Tuning a minibinder against a carboxymuconolactone decarboxylase-like protein

The starting design is a helical minibinder of 77 residues, and its target is a carboxymuconolactone decarboxylase-like domain-containing protein. Every structure and every effect on binding described here is computed rather than measured.

Target sequence: MSEVTITNRRADSSANEDLTRLARHGADAFGYQADLRVDRRLAQLLRLRVSQINNCTYCLNLHYEAARDAGIPRPVIDTLTAWWETDFHDDAARAALAYTEAITRVADATAADDVGARHTALAEHFPPDQILEIIGIVINMNVWTRLKLAEGAVPGFADQARP

Starting design: SQMMLEMYRLFREFKKLGKLSREQRREFTDKVAEIAQKYGYNVNPDDQQFDYYLYKLIRAFREYDRENGLDDGDDDD

Predicted complex (target, then binder):
């Protein structure tokens, strides 16, 4: 049975102290160790959604495992890329997912997402302090995905390493 | 394993402090990474993978404490 390993194809962000501090702060404030008031299963869905939108295979491999370990049902995980076409999510989770997509896709002119409108919808379900946590979770996951994409960090099987 | 025993001993030491501040959680994280590195593992304590690994480790140690009657109090955080 082949073990999954990570190959880093382009750069090593750990060699730069400022990039290391950026990653450290995000982990401490909005990562798995963080003392968040937002529900941990919701936070995991948001992390996974950012990973999907930004196409970070390192992040997908990690955060799909974390979603399964958190006890999120397999159908919920499997259909997350089309969450709006499911009945799995309550209105609060739908607002958070929509917001996550809007703030992640800000450069996509064809998406025409309105961050302001998504924030207004989010505020119907979450108090201000949790809205700020959601912002932090989503922004941190965007940083995490972009760091890994820039590094060229990809999963592979140990016996199938690519030159 | 001997690595896991050292990490567990460290976990028990920090558990005595009660609810950890952010600084104390970071100190614990860095010390766990130091132990892993001592045993030959190449880990980055600032990376998302290590952050999740540590979360799993802490949950496993808390479960071990509960199963063995070593849970001194309920700090379900």
């Amino acid at each position: 049975m082949s073990e999954v390993t990570i190959t880093n194809r382009r750069a090593d962000s750990s060699a730069n102290e400022d990039l290391t501090r950026l990653a450290r702060h995000g982990a401490d404030a909005f990562g798995y160790q963080a003392d968040l008031r937002v529900d941990r299963r919701l936070a995991q869905l948001l992390r996974l959604r950012v990973s999907q939108i930004n196409n970070c295979t390192y992040c997908l491999n990690l955060h799909y495992e974390a979603a399964r370990d958190a006890g999120i049902p397999r159908p919920v995980i499997d259909t997350l890329t089309a969450w709006w076409e499911t009945d799995f999510h309550d209105d609060a989770a739908r607002a958070a997912l929509a917001y996550t997509e809007a703030i992640t896709r800000v450069a996509d002119a064809t998406a025409a997402d309105d961050v302001g409108a998504r924030h207004t919808a989010l505020a119907e379900h979450f108090p201000p302090d949790q809205i700020l946590e959601i912002i932090g979770i989503v922004i941190n996951m965007n940083v995490w995905t972009r760091l890994k994409l820039a590094e060229g960090a990809v999963p592979g099987f140990a016996d199938q390493a690519r030159p | 394993s001997q690595m896991m025993l050292e990490m567990y001993r460290l976990f028990r030491e920090f558990k005595k402090l009660g609810k950890l501040s952010r600084e104390q959680r970071r100190e614990f994280t860095d010390k766990v990474a130091e132990i892993a590195q001592k045993y030959g593992y190449n880990v980055n304590p600032d990376d998302q993978q290590f952050d999740y690994y540590l979360y799993k480790l802490i949950r496993a140690f808390r479960e071990y404490d509960r199963e063995n009657g070593l849970d001194d109090g309920d700090d379900d955080d």

Binder helix 2 forms salt bridges, pairing R26 with target D28 and D30 with target R24. In the following loop, D46 also meets target R24, while D47 reaches target Y58 and K148. Helix 3 sets Q48 against target W144, D51 beside target Y32 and Q33, Y52 across target Y32, L62 and A66, and K56 opposite target E65.

Each trial makes substitutions in the parent sequence, meaning the best binder design so far, and is compared with it.

Problem: What does Q48A+K56R do to helix 3?

Solution: The predicted effect is neutral, so the parent sequence stays. Binder A48 still touches target W144 but gives up target Y58, L62 and the hydrogen bond to H63. Binder R56 preserves the salt bridge to target E65.

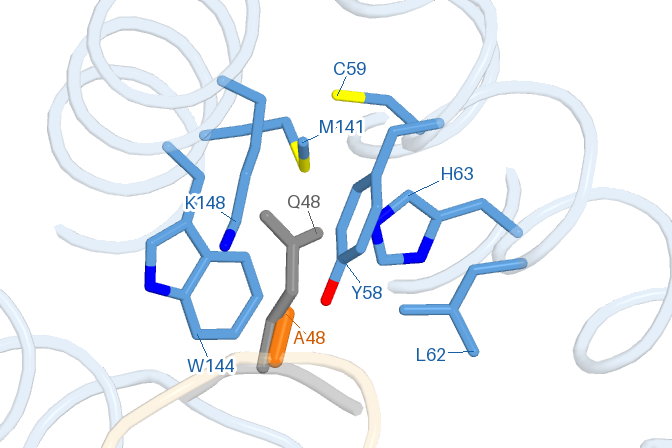
Q48A, with the old side chain in gray, the new one in orange, and target residues including Y58, L62, H63 and W144 in blue. Only one of the repeated predictions is pictured each time, with dashes for its possible hydrogen bonds; the text follows the consensus of the predictions, so the two can differ.

Problem: How does L54V, a shorter side chain in helix 3, fare?

Solution: Its predicted effect is positive, and V54 enters the parent sequence. Like leucine, valine rests against target Q33. Elsewhere, binder T29 gains a hydrogen bond to target Q33, binder D47 reaches target W144, and the backbone of binder Q49 bonds to target Y58, although binder Q48 and D51 lose some packing. The smaller residue may let the binder settle differently.

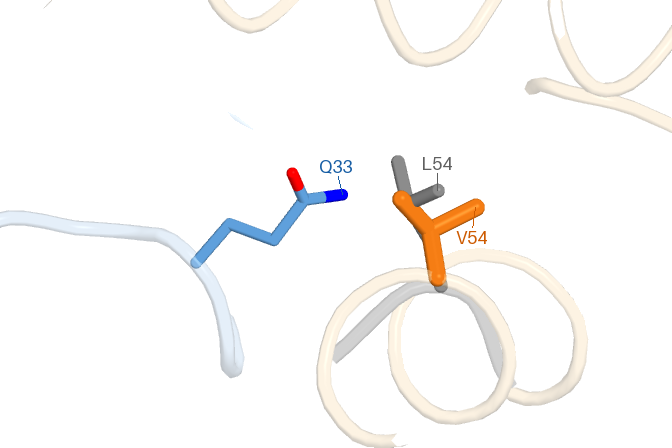
L54V beside target Q33.

Problem: What follows from D51E+Y55R in the same helix?

Solution: The predicted effect is negative. Binder E51 keeps a hydrogen bond to target Q33, but loses the one to the backbone of target Y32 and approaches target D28. Binder R55 trades tyrosine's contact with target Y32 for a place beside target R40. Both substitutions bring like charges together, so either could be responsible.

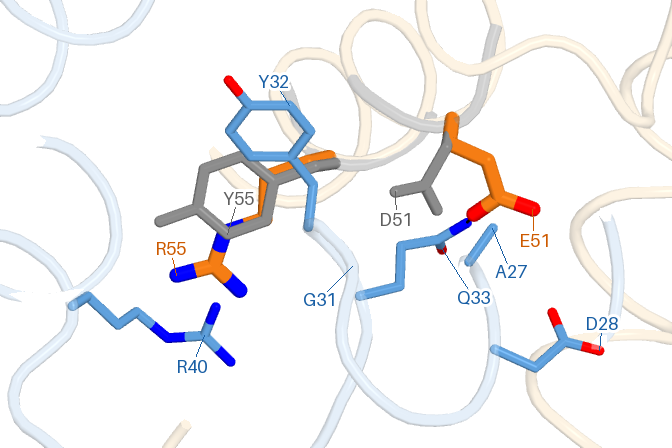
D51E+Y55R with target D28, Y32, Q33 and R40.

Problem: Farther along helix 3, what does K56R+R59Q do?

Solution: The pair is predicted to be neutral and is not kept. The salt bridge from binder position 56 moves from target E65 to D69, and Q59 loses the arginine's glancing contact with target D69. One acidic partner may serve about as well as the other.

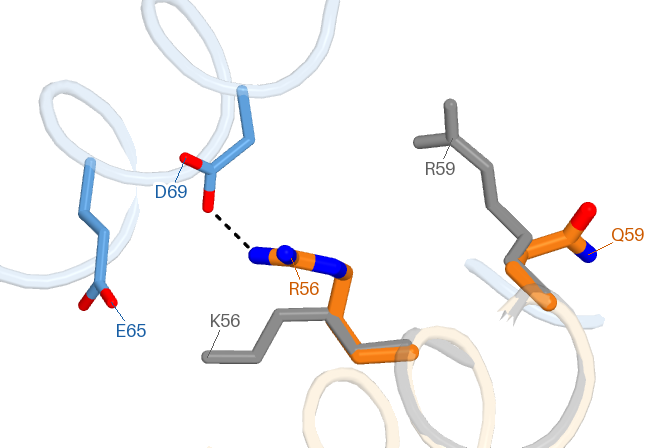
K56R+R59Q near target E65 and D69.

Problem: What happens when Y52L removes a ring from helix 3?

Solution: The predicted effect comes out negative. Leucine still meets target Y32, L62 and A66, but cannot make tyrosine's hydrogen bond to target D69, which binder K56 and R59 now contact. A branched side chain may cover this patch less well than a broad ring.

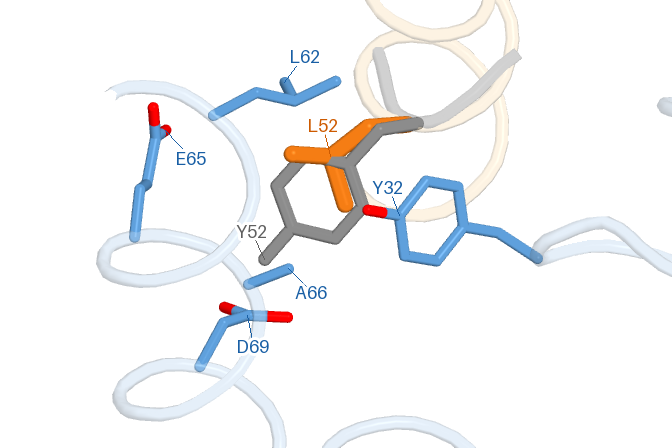
Y52L among target Y32, L62, E65, A66 and D69.

Problem: How does R25K+D46N, in helix 2 and the loop after it, compare?

Solution: The predicted effect is positive, and both substitutions are carried forward. Binder K25 retains the hydrogen bond to the backbone of target Q33 and adds a salt bridge to target D35. Binder N46 stays against target T20 and R24, with a hydrogen bond to the latter replacing a salt bridge. The lysine's new pairing is a plausible cause, but neither substitution is tested alone.

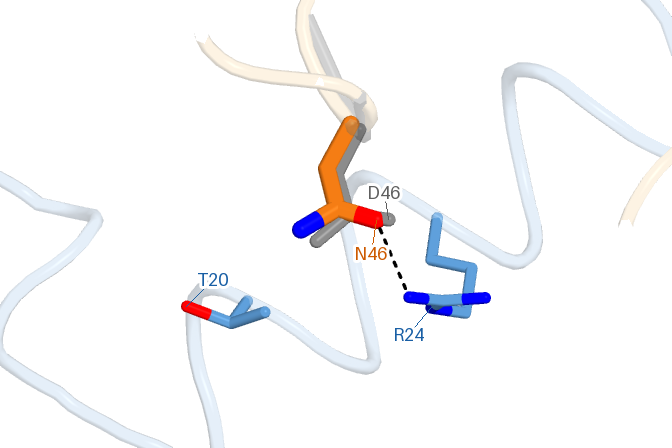
D46N beside target T20 and R24.

Problem: What do histidines in helix 2 and at the tail, R22H+D77H, bring?

Solution: They have a negative predicted effect. Binder H22 touches target A29 but, unlike arginine, misses target D28, and binder R26 also loses its packing there. H77 drops the tail's faint contact with target R40. The helix 2 change seems the likelier cause, though it is not isolated.

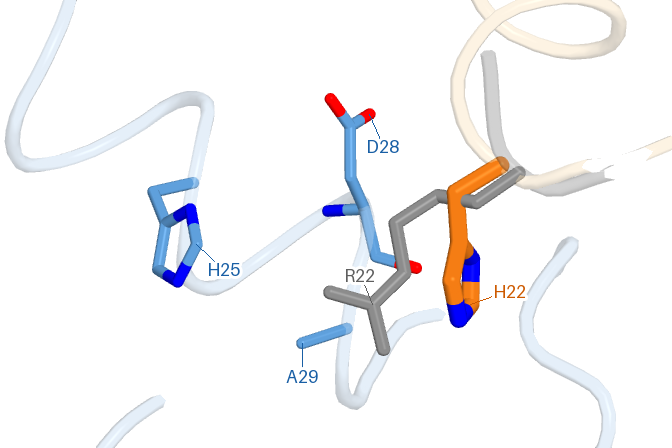
R22H near target H25, D28 and A29.

Problem: How does the design respond to K25Y+D51L?

Solution: The predicted effect is strongly negative. Binder Y25 has no lasting target contact, whereas lysine holds target Q33 and D35. Binder L51 leans on target R24 and forfeits the hydrogen bonds to target Y32 and Q33. Together they strip polar partners from one target loop, which probably explains the size of the loss.

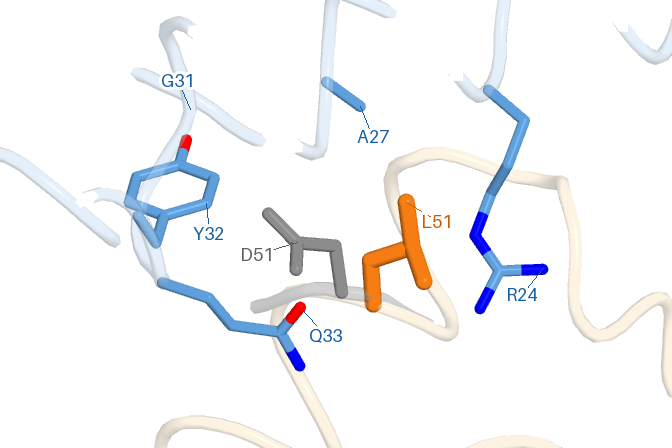
D51L with target R24, A27, G31, Y32 and Q33.

Problem: What does Q48P do at the start of helix 3?

Solution: Here the predicted effect is negative. Proline remains against target W144 but cannot hydrogen-bond to target H63, and binder D47 slips off that tryptophan. Alanine also gives up the bond in a neutral pair, so its loss is probably not the whole explanation.

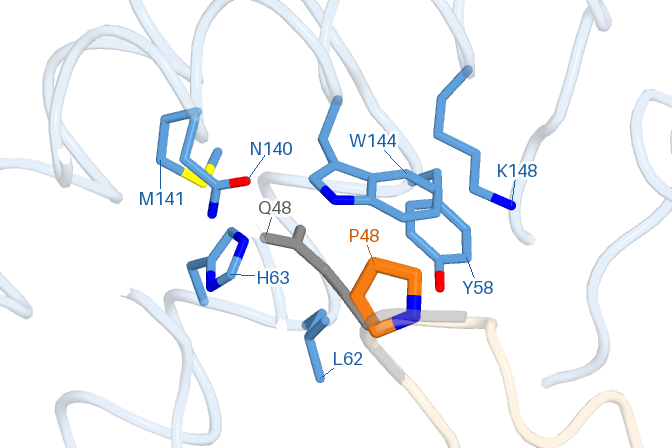
Q48P among target Y58, L62, H63 and W144.

Problem: What comes of K25F+Y55S?

Solution: A strongly negative effect is predicted. Binder F25 only grazes target Q33, losing lysine's hydrogen bond there and its salt bridge to target D35. Binder S55 still meets target Y32, with a much smaller side chain, and binder R59 drifts near the like-charged target R40. A ring again seems ill suited to position 25, though serine may share the blame.

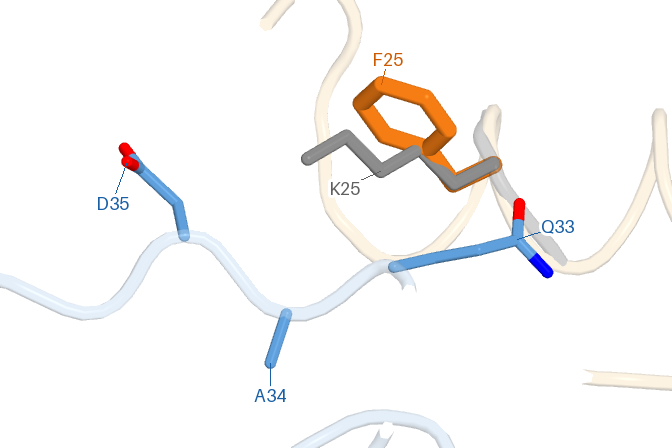
K25F beside target Q33, A34 and D35.

Problem: How do the loop substitutions N44K+D47P play out?

Solution: Their predicted effect is negative. Binder P47 keeps target W144 but loses aspartate's hydrogen bond to target Y58 and salt bridge to target K148. Binder K44 loses a marginal contact with target S14, and binder D51 no longer hydrogen-bonds to target Y32 or Q33. Contacts gained by binder Q48 and K56 apparently fail to compensate.

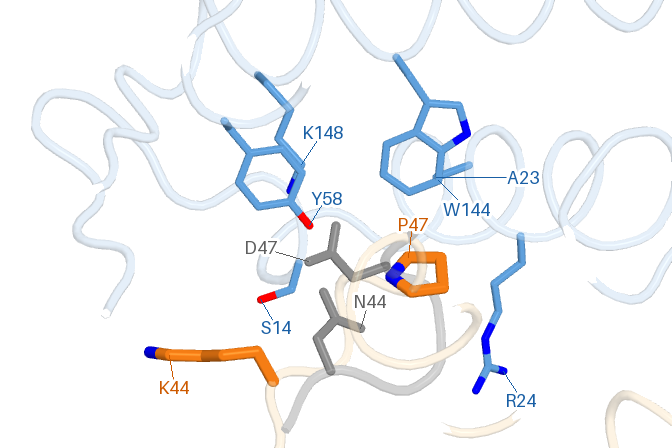
N44K+D47P with target S14, Y58, W144 and K148.

Problem: What is the result of R26W+N46D?

Solution: The effect is predicted to be negative. Binder W26 lies against target R24 and D28 as arginine does, shedding a repulsion with the first but also the salt bridge with the second. Binder D46 regains its salt bridge to target R24. The lost positive charge may matter, since target D28 now sits close to the acidic binder D51.

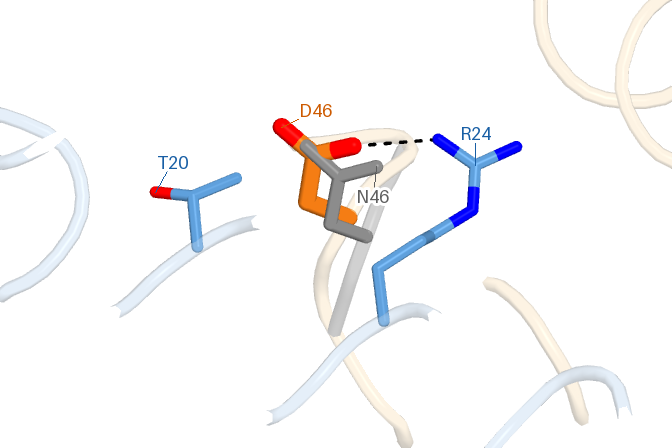
N46D next to target T20 and R24.

Problem: What does the single loop substitution N44L do?

Solution: It has a negative predicted effect. Asparagine only brushes target S14 and leucine has no stable partner, so local contacts explain little. As with N44K+D47P, binder D51 loses its hydrogen bonds to target Y32 and Q33, suggesting that N44 helps position the loop and the helix beyond it.

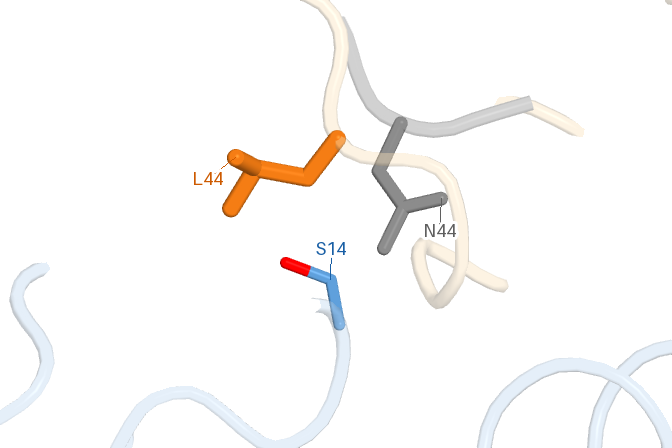
N44L near target S14.

Problem: Back in helix 3, how does Y52F+I58R fare?

Solution: The predicted effect is positive, and the pair joins the parent sequence. Binder F52 gives up the hydrogen bond to target D69 but lies against target E65 and D69 as well as Y32, L62 and A66. Binder R58 hydrogen-bonds to target Q33, which isoleucine hardly reaches. Binder R59 also forms a salt bridge with target D69, and binder Y55 meets target R40. The credit cannot be divided, but the hydroxyl at position 52 looks dispensable.

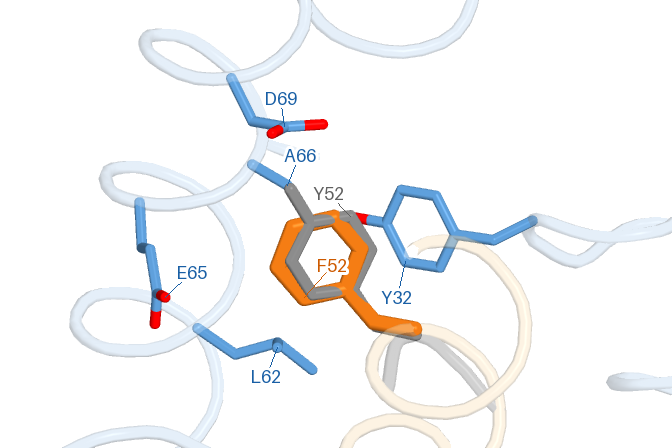
Y52F among target Y32, L62, E65, A66 and D69.

Problem: What does F52I do at the same position?

Solution: Its predicted effect is negative. Of the ring's target partners, isoleucine keeps only Y32, and the salt bridges from binder K25 and R59 disappear. Taken with Y52L, this suggests that the patch prefers an aromatic ring and that hydrophobicity alone is not enough.

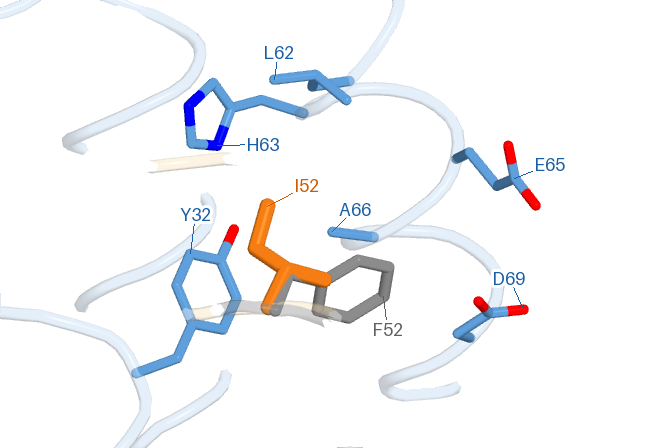
F52I with target Y32, L62, E65, A66 and D69.

Problem: What happens with D30Y+K56H, in helices 2 and 3?

Solution: The predicted effect is large and negative. Binder Y30 loses the salt bridge to target R24 and scarcely contacts it. Binder H56 hydrogen-bonds to target D69 but abandons the salt bridge to target E65. Removing charge pairs from both helices at once probably loosens the interface.

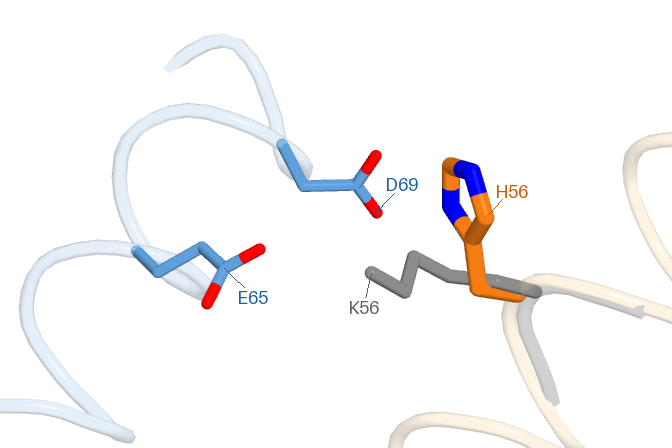
K56H near target E65 and D69.

Problem: How does M7L+Q48P behave in this parent sequence?

Solution: The predicted effect is neutral, and neither substitution is kept. Binder position 7, in helix 1, makes no lasting target contact either way. Binder P48 loses glutamine's hydrogen bonds to target H63 and W144 but rests against target Y58 and W144. The contrast with Q48P alone could reflect the changed parent sequence or M7L.

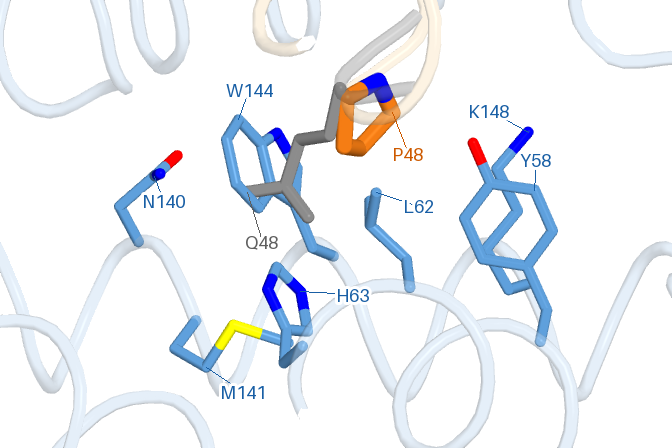
Q48P surrounded by target Y58, L62, H63 and W144.

Problem: What does D47R, a charge reversal in the loop, do?

Solution: The predicted effect is strongly negative. Arginine finds contacts with target I6 and N8, but loses the hydrogen bond to target Y58 and the contact with target W144, and puts a positive charge beside target K148. Binder R58 also lets go of target Q33. Turning a salt bridge into a repulsion is the likeliest cause.

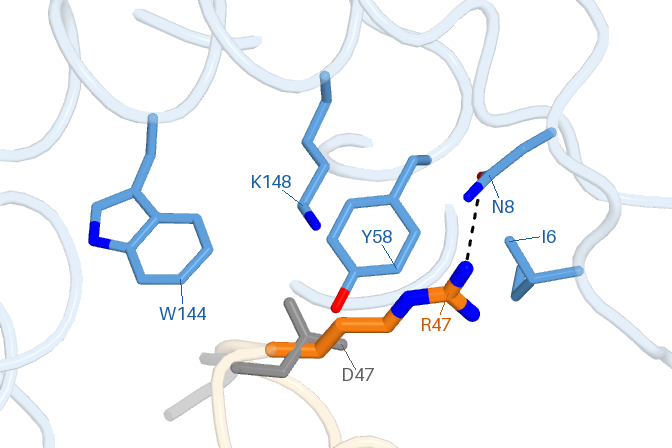
D47R with target I6, N8, Y58, W144 and K148.

The best design overall carries R25K+D46N+Y52F+L54V+I58R. Relative to the start, the predicted effect is strongly positive, and the interface is modelled with confidence.

Final design: SQMMLEMYRLFREFKKLGKLSREQKREFTDKVAEIAQKYGYNVNPNDQQFDFYVYKLRRAFREYDRENGLDDGDDDD

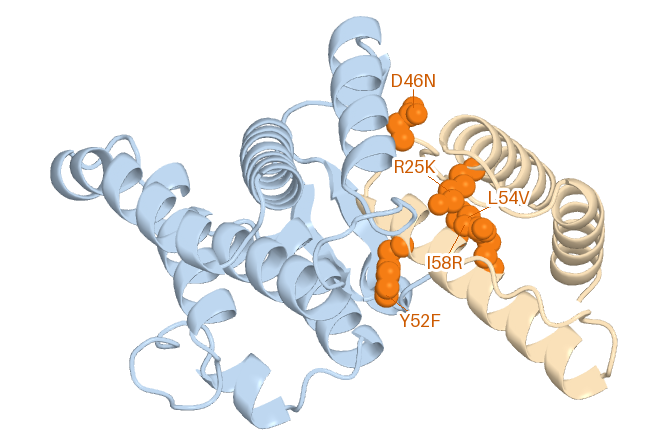
The final complex, with the target in pale blue, the binder in pale orange and the side chains that differ from the start as orange spheres.

The predictions favor a binder that matches this target's charges. The clearest case is aspartate at binder position 47, facing target K148 and Y58. Paired substitutions also support keeping binder D30 opposite target R24, binder R22 and R26 by target D28, and lysine or arginine at position 56 near target E65 and D69. Asparagine at position 46 is a suitable partner for target R24.

They also favor an aromatic ring at binder position 52, over target Y32, L62 and A66, with binder Y55 alongside. The target loop from Y32 to D35 is best served by the polar binder residues K25, T29, D51 and R58, plus a compact valine at 54. Position 48 is sometimes tolerant, while binder N44 is worth keeping despite its slight contact. The predictions argue against leucine or isoleucine at 52 and arginine at 47 and, less directly, against rings at 25 or 30 and a longer or nonpolar side chain at 51.